# Substitutions in a nanobody directed at a DUF192 protein

The target was a DUF192 domain-containing protein from Bacillales.

Target sequence: MNSLIRTIPYSIELADSFFKRLRGLMFRKVELKEEGLWIIPCNSIHMCFMNFSIDAVFLSKEGRIVRMVEDLKPWRFVKPIKNAYSVIELPSGTIKRHDLKIGEIIKI

Starting nanobody, numbered sequentially along the chain: EVQLLESGGGEVQPGGSLRLSCAASGFTSSYSLMSWYRQAPGKQREWVSTITSDEYTYYAESVKGRFTISRDNAKNTLYLQMSSLRAEDTAVYYCAKYDFIGYGNTIGEPFVYWGQGTLVTVKP

Structure prediction before any mutation:
Amino acid sequence: MNSLIRTIPYSIELADSFFKRLRGLMFRKVELKEEGLWIIPCNSIHMCFMNFSIDAVFLSKEGRIVRMVEDLKPWRFVKPIKNAYSVIELPSGTIKRHDLKIGEIIKI
Amino acid sequence: EVQLLESGGGEVQPGGSLRLSCAASGFTSSYSLMSWYRQAPGKQREWVSTITSDEYTYYAESVKGRFTISRDNAKNTLYLQMSSLRAEDTAVYYCAKYDFIGYGNTIGEPFVYWGQGTLVTVKP
Repeated sequence: MNSLIRTIPYSIELADSFFKRLRGLMFRKVELKEEGLWIIPCNSIHMCFMNFSIDAVFLSKEGRIVRMVEDLKPWRFVKPIKNAYSVIELPSGTIKRHDLKIGEIIKI
Repeated sequence: EVQLLESGGGEVQPGGSLRLSCAASGFTSSYSLMSWYRQAPGKQREWVSTITSDEYTYYAESVKGRFTISRDNAKNTLYLQMSSLRAEDTAVYYCAKYDFIGYGNTIGEPFVYWGQGTLVTVKP
């Protein structure tokens, strides 16, 4: 399958340890602005102790979008996504603003 | 089964101090958060403070600088040291435990446990 490669012009931080992956953006008070958090490995989300909504983009091991959740609200959960290896947490509205599609590859 | 029991509540004068304890019994997960919440009469329960198992601490703005959360993992006990108490701190204080269980790449929805609360009254 040929895939469009996408680059999102945001500053993306990496969360790659167990505690960083669990904490994510918990307790952060200021919303994301042209920035995001790449959580790897990860196939699920908890929004415990979040203070704002996010867009969540789940990626395969190859970086392909396999699931997207727009405007994921605090205290909501996304159950494990089959074939997801990582997730990018982005400002709410990013999926629409950049017209992201399932199957596209995200270059971080 | 996890059980949480709060203690240390009571009456105190403005500017006074109290130390709350929350004894936890039951199973241990790979990662847990312990929190204090409070509920004043007629109000919604509000978050006060959280400590992670790797001892990061977080506070609501209304209590920052006056309250200190801590935990003793050997005793499986959570503490809240409250100082410079004000009338608006009057509430039932609840202990909560969020147990996250990880499997490989998955960190699922946590199990959440609540204590029954301990009353703190700050006299006018």

All structures and binding outcomes described here were computed, and none was measured experimentally.

## 1. Y31E/Y98M

In the starting nanobody, Y31 of CDR1 lay against target F18, F19 and L22, and Y98 of CDR3 against target F49 and W75. With both replaced, the design ranked far worse and could not be placed reliably on the target. Removing aromatic rings from two hydrophobic patches, and bringing a charge to one, probably explained the loss.

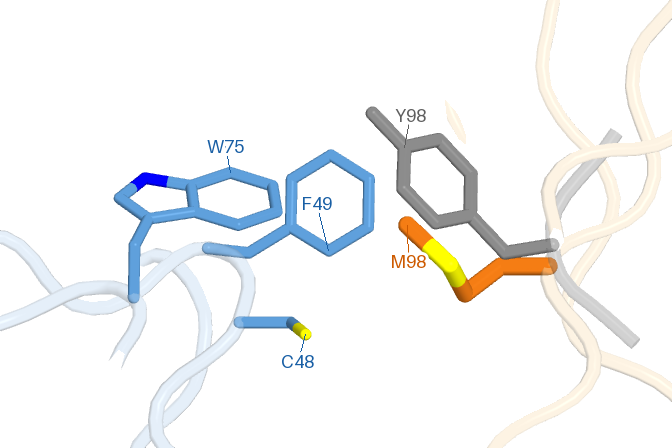
Y98M beside target C48, F49 and W75, with the old side chain in gray, the new in orange and target residues in blue. Only one of the repeated predictions is pictured each time, with dashes for its possible hydrogen bonds; the discussion ignores those that don't recur across predictions.

## 2. Y31A/Y98A

The same tyrosines, which covered the target's F18 and F49 patches, were cut back to alanine. Predicted affinity fell sharply, again without a dependable binding geometry. Since no charge was added, at least one ring seemed important in itself.

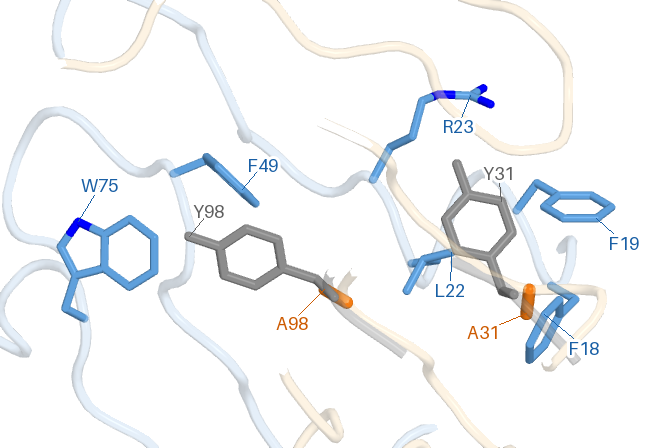
Y31A/Y98A with target F18, F19, L22, R23, F49 and W75.

## 3. Y59W/T106H

Binder Y59 in CDR2 only grazed target K29, while T106 in CDR3 hydrogen-bonded to target N43 and rested on P80. Predicted binding was essentially unchanged, and the starting sequence remained the working design. W59 found no lasting partner, and H106 retained only the P80 contact, suggesting that the threonine's hydrogen bond was dispensable.

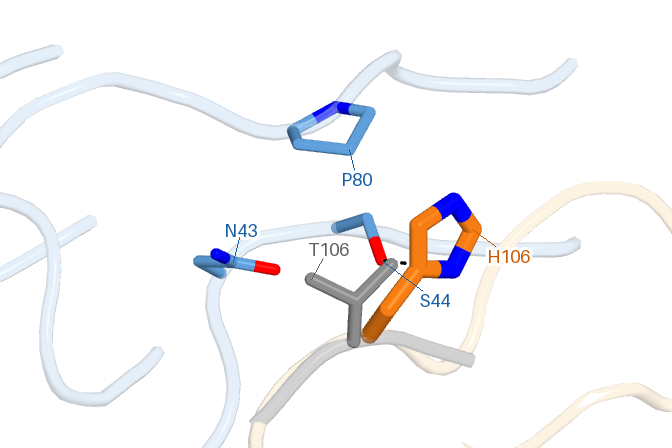
T106H near target N43, S44 and P80.

## 4. G102I/Y103S

Neither G102 nor Y103, both in CDR3, touched the target consistently. The variant ranked better and became the working design. I102 reached target F18 and L22, which lost contact with binder I107 and F100 respectively, while S103 remained free. Isoleucine plausibly suited this nonpolar helical surface, although its effect was not separated from that of Y103S.

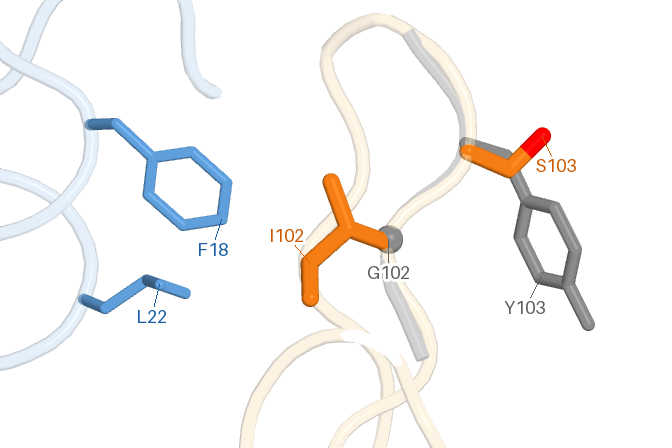
G102I/Y103S with target F18 and L22.

## 5. S29P/I101R

S29 in CDR1 and I101 in CDR3 also lacked stable target contacts. Predicted affinity rose, and both substitutions were carried forward. Neither new residue engaged the target, though binder L33 gained target F27 and binder F100 lost target C48. These shifts did not readily explain the gain.

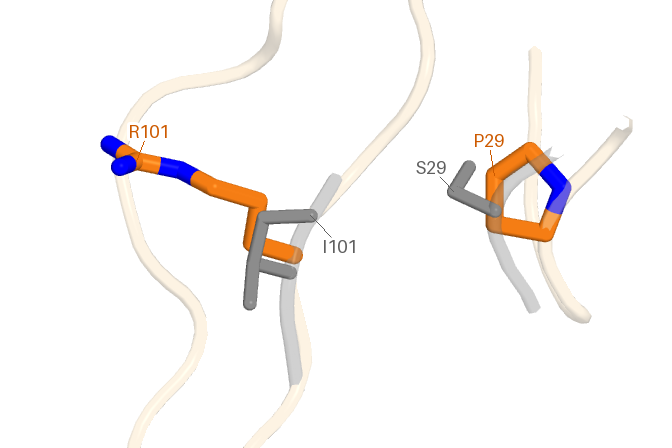
S29P/I101R, with no target residue near enough to draw.

## 6. T50L/D54E

In CDR2, T50 touched target F27, and D54 lay against target F19 while forming a salt bridge with R23. The modelled interface deteriorated markedly. L50 added target F49, but E54 lost the salt bridge despite keeping its charge, and binder L33 parted from target M26 and F27. The larger side chains may have disturbed a closely fitted region.

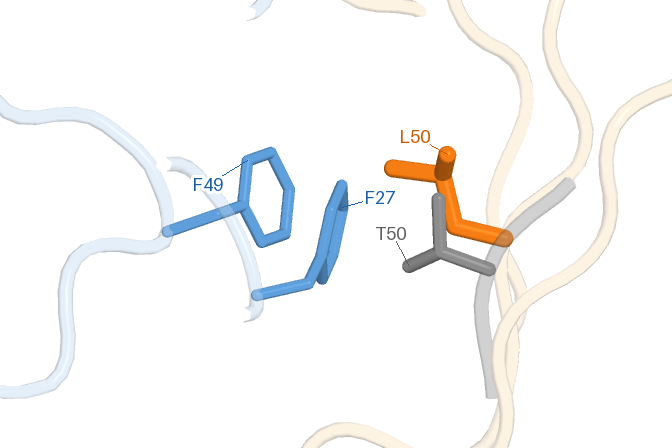
T50L beside target F27 and F49.

## 7. F100L/E109M

The CDR3 residues F100 and E109 contacted target H46 and F77, respectively. Their replacement reduced predicted binding. L100 met target L22 instead of H46, M109 spanned target C48 and F77, and binder P110 exchanged F77 for H46. The rearranged nonpolar contacts apparently did not compensate for the original fit.

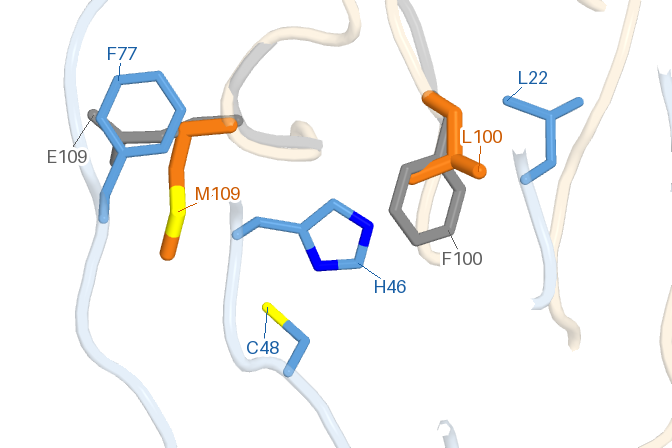
F100L/E109M among target L22, H46, C48 and F77.

## 8. Y58N/F100L

Here the ring facing target H46 was removed together with that of CDR2 residue Y58, which leaned on target F27. The design ranked worse. Both new residues kept those partners, but binder L33 and W47 lost F27, amid other shifts. Smaller side chains may have covered the same surfaces less effectively.

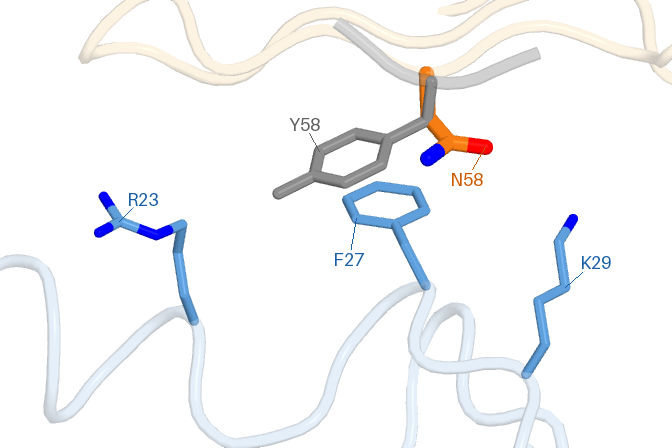
Y58N with target R23, F27 and K29.

## 9. Y58V/Y98L

Aliphatic residues replaced binder Y58, on target F27, and binder Y98, on target F49 and W75. A large drop in predicted affinity followed. V58 still touched F27, whereas L98 met target C48 and F49 but no longer W75. Together with designs 1 and 2, this suggested a need for a large aromatic residue at position 98, although it was never changed alone.

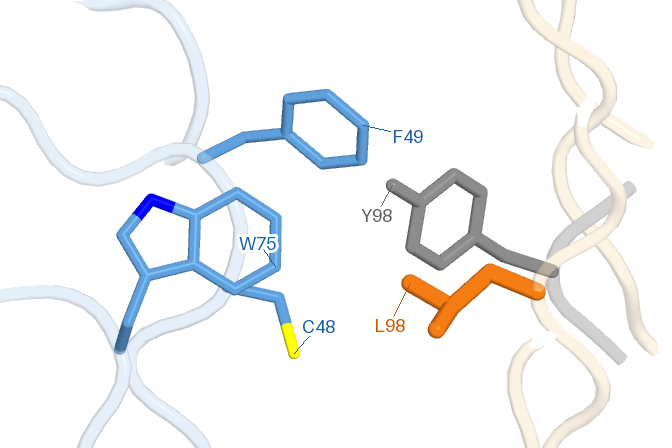
Y98L beside target C48, F49 and W75.

## 10. D54Y/E109F

Two acidic binder residues became aromatic: D54, which contacted target F19 and paired with R23, and E109, which lay on target F77. Predicted binding was greatly reduced, and no credible complex emerged. Tyrosine could not supply the salt bridge, a likely cost, but the contribution of F109 remained unknown.

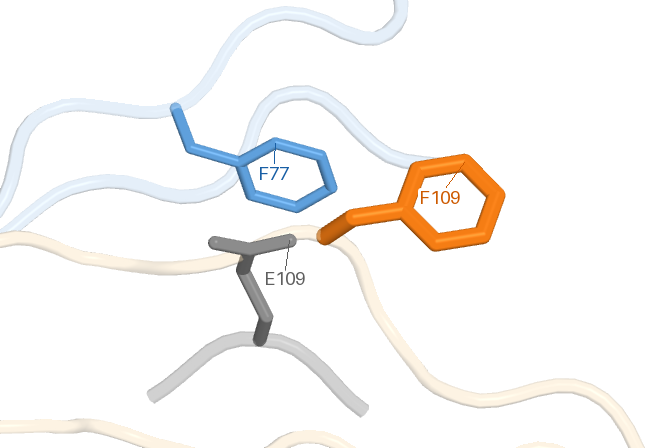
E109F near target F77, with the variant superimposed on the earlier design's pose.

## 11. L33I/Y58R

L33 in CDR1 contacted target M26, F27 and F49, sharing F27 with binder Y58. The modelled interface deteriorated. I33 lost F27, although R58 retained it, and binder I102 and I107 lost target L22 and R21 respectively. Either the altered branching or a charge beside the phenyl ring could have been responsible.

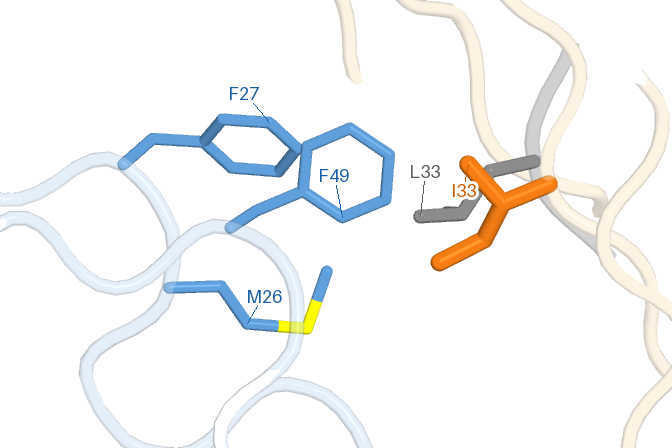
L33I with target M26, F27 and F49.

## 12. Y56E/E109P

Y56 in CDR2 rested against target R23, and binder E109 against target F77. The variant ranked about level with the working design and was not adopted. P109 preserved the F77 contact, E56 scarcely reached R23, and binder I107 lost target R21. In this background, neither the ring at 56 nor the charge at 109 appeared essential.

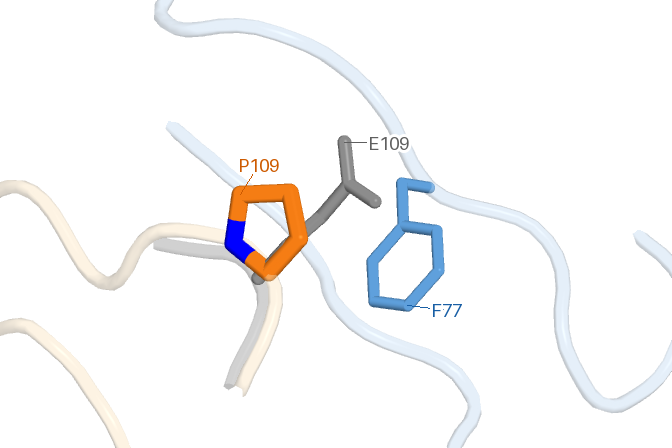
E109P beside target F77.

## 13. D54P/N105G

Binder D54 engaged target F19 and R23, while N105 in CDR3 touched target P41 and shared a main-chain hydrogen bond with N43. Predicted affinity fell. P54 made no persistent contact, binder Y56 also left R23, and G105 instead formed a backbone hydrogen bond with target R21. The missing salt bridge again offered a plausible explanation.

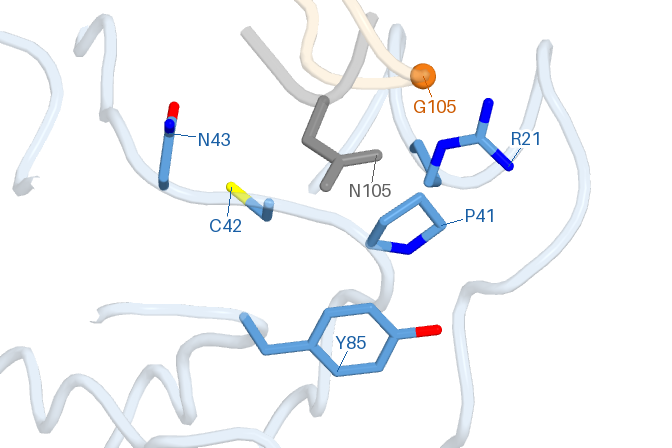
N105G among target R21, P41, C42, N43 and Y85.

## 14. D54Y/I107E

Binder D54, the partner of target R23, was changed along with CDR3 residue I107, which lay against target R21 and L22 and made a backbone hydrogen bond to S44. The design ranked far worse, and its placement was uncertain. Losing the salt bridge while introducing a carboxylate at a partly nonpolar site was probably unfavorable on both counts.

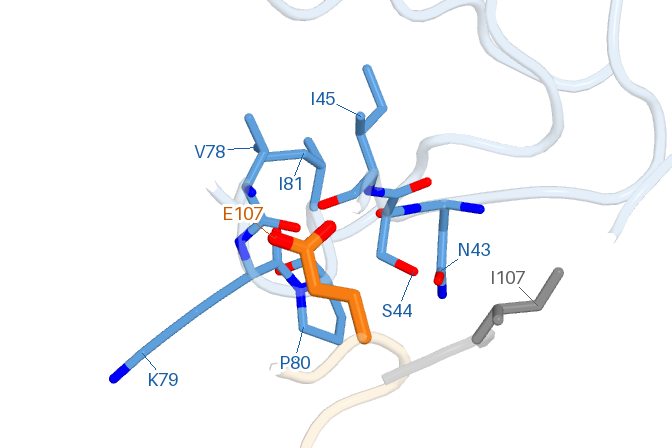
I107E, overlaid on the earlier design's pose, with target N43, S44, I45 and V78 to I81.

## 15. G104A/T106I

In CDR3, G104 brushed target R21, and T106 contacted target N43 and P80. The modelled interface deteriorated severely. A104 only skimmed target R21 and P41, while I106 lost both the hydrogen bond and the P80 packing. Because design 3 had tolerated losing that bond, crowding or reduced backbone freedom seemed the likelier cause.

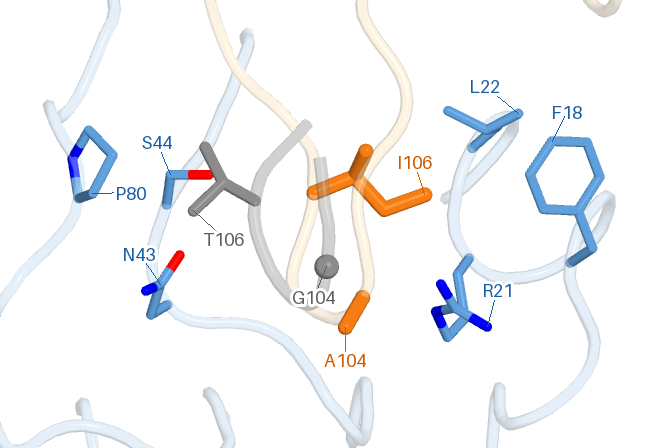
G104A/T106I with target F18, R21, L22, N43, S44 and P80.

## 16. T50W/E109D

Binder T50, adjoining target F27, was enlarged, and binder E109, on target F77, was shortened. Predicted affinity fell steeply, leaving no trustworthy arrangement of the complex. As in design 6, position 50 may have lacked room for a bulky residue, though E109D could also have contributed.

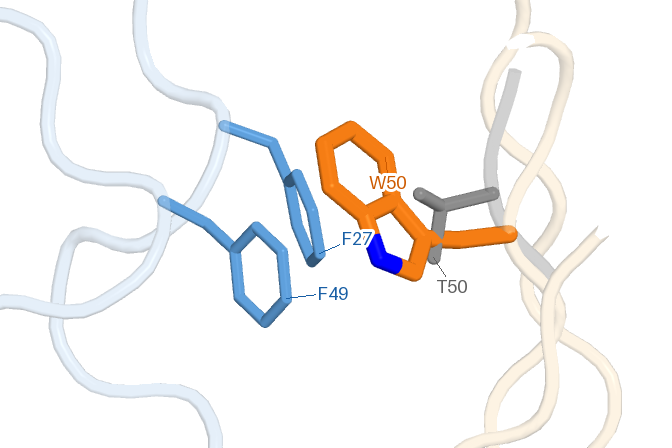
T50W beside target F27 and F49.

## 17. L33V/T106G

Two binder residues were made smaller: L33, on target M26, F27 and F49, and T106, on target N43 and P80. Predicted binding improved, making this the working design. V33 only lightly touched target L22 and F49, but G106 and N105 made backbone hydrogen bonds to target N43 and R21 respectively. Binder F100 gained target L22 and C48, while binder Y31 and I102 lost some helix contacts. Glycine may have let CDR3 settle more favorably, although neither substitution was tested alone.

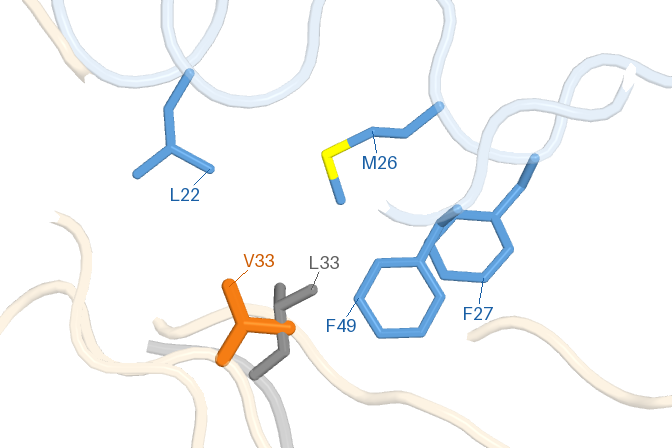
L33V with target L22, M26, F27 and F49.

## 18. Y56E/G106Y

Binder Y56 lay along target R23, and G106 made its backbone hydrogen bond to target N43. With these replaced, the design ranked far worse. E56 hardly met R23, and Y106 traded the hydrogen bond for packing against target S44 and P80. Binder N105 also lost its bond to target R21. Tyrosine may have displaced the loop, but Y56E could equally have mattered.

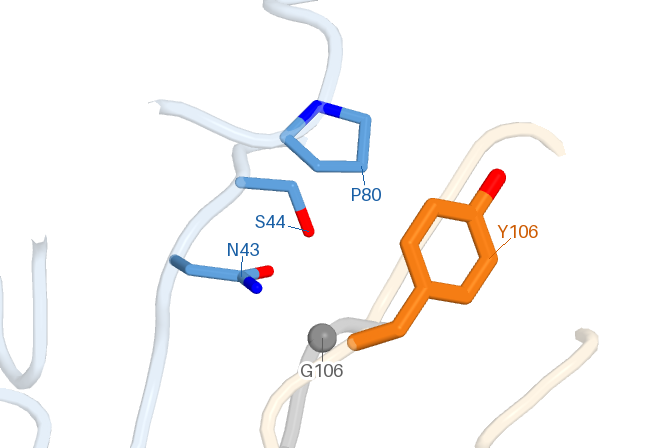
G106Y near target N43, S44 and P80.

## 19. Y56E/E109P

The substitutions of design 12, at the binder residues facing target R23 and F77, recurred in the background containing V33 and G106. This time predicted binding was strongly reduced. E56 again grazed R23 and P109 kept F77, but binder N105 lost its bond to target R21, and binder F100 and I107 lost target L22 and F18 respectively. Added CDR1 contacts evidently did not compensate. Tolerance of this pair thus appeared to depend on the surrounding sequence.

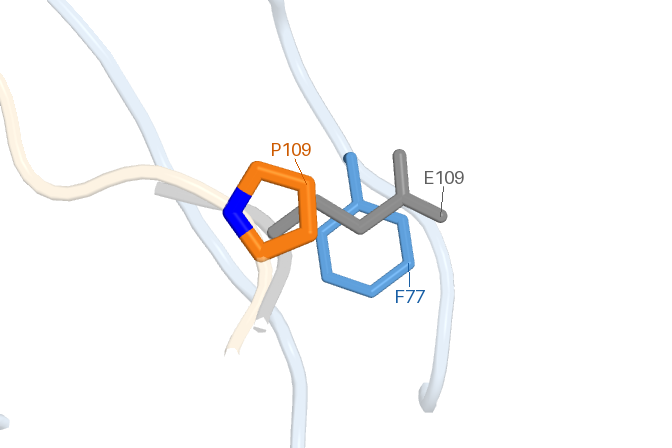
E109P with target F77.

## The final design and the target's preferences

Design 17 was the best overall. It carried S29P/L33V/I101R/G102I/Y103S/T106G, ranked far better than the start and had a confidently predicted interface.

Final sequence: EVQLLESGGGEVQPGGSLRLSCAASGFTPSYSVMSWYRQAPGKQREWVSTITSDEYTYYAESVKGRFTISRDNAKNTLYLQMSSLRAEDTAVYYCAKYDFRISGNGIGEPFVYWGQGTLVTVKP

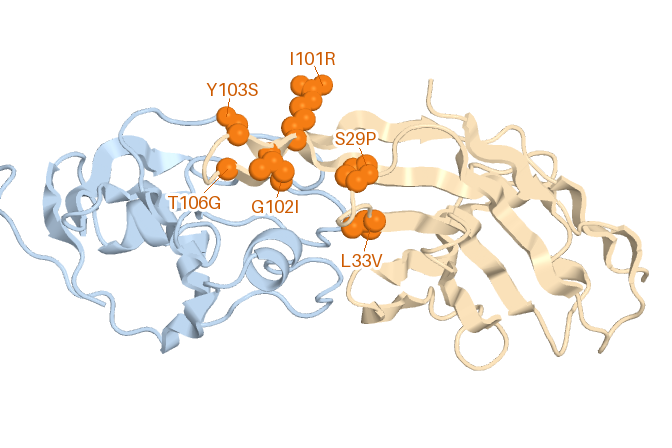
The final complex, with the target in pale blue, the binder in pale orange and side chains differing from the start as orange spheres.

The predictions favored aromatic and aliphatic cover for the target's hydrophobic patches. Binder Y31, I102 and I107 met the helix around target F18, and binder W47, Y58 and the small T50 gathered around target F27. Binder Y98 spanned target F49 and W75, binder F100 covered target L22, H46 and C48, and binder E109 and P110 lay on target F77.

The preferred polar contacts were salt bridges from binder D54 and framework E61 to target R23 and K29, and backbone hydrogen bonds from binder positions 105 to 107 to target R21, N43 and S44, with glycine at 106.

The models argued against removing the rings at binder positions 31, 58, 98 and 100, replacing D54, enlarging T50 or G104, charging position 107, placing isoleucine or tyrosine at 106, and adding Y56E/E109P to the final sequence. Because every substitution came in a pair, these preferences remained inferences about individual positions.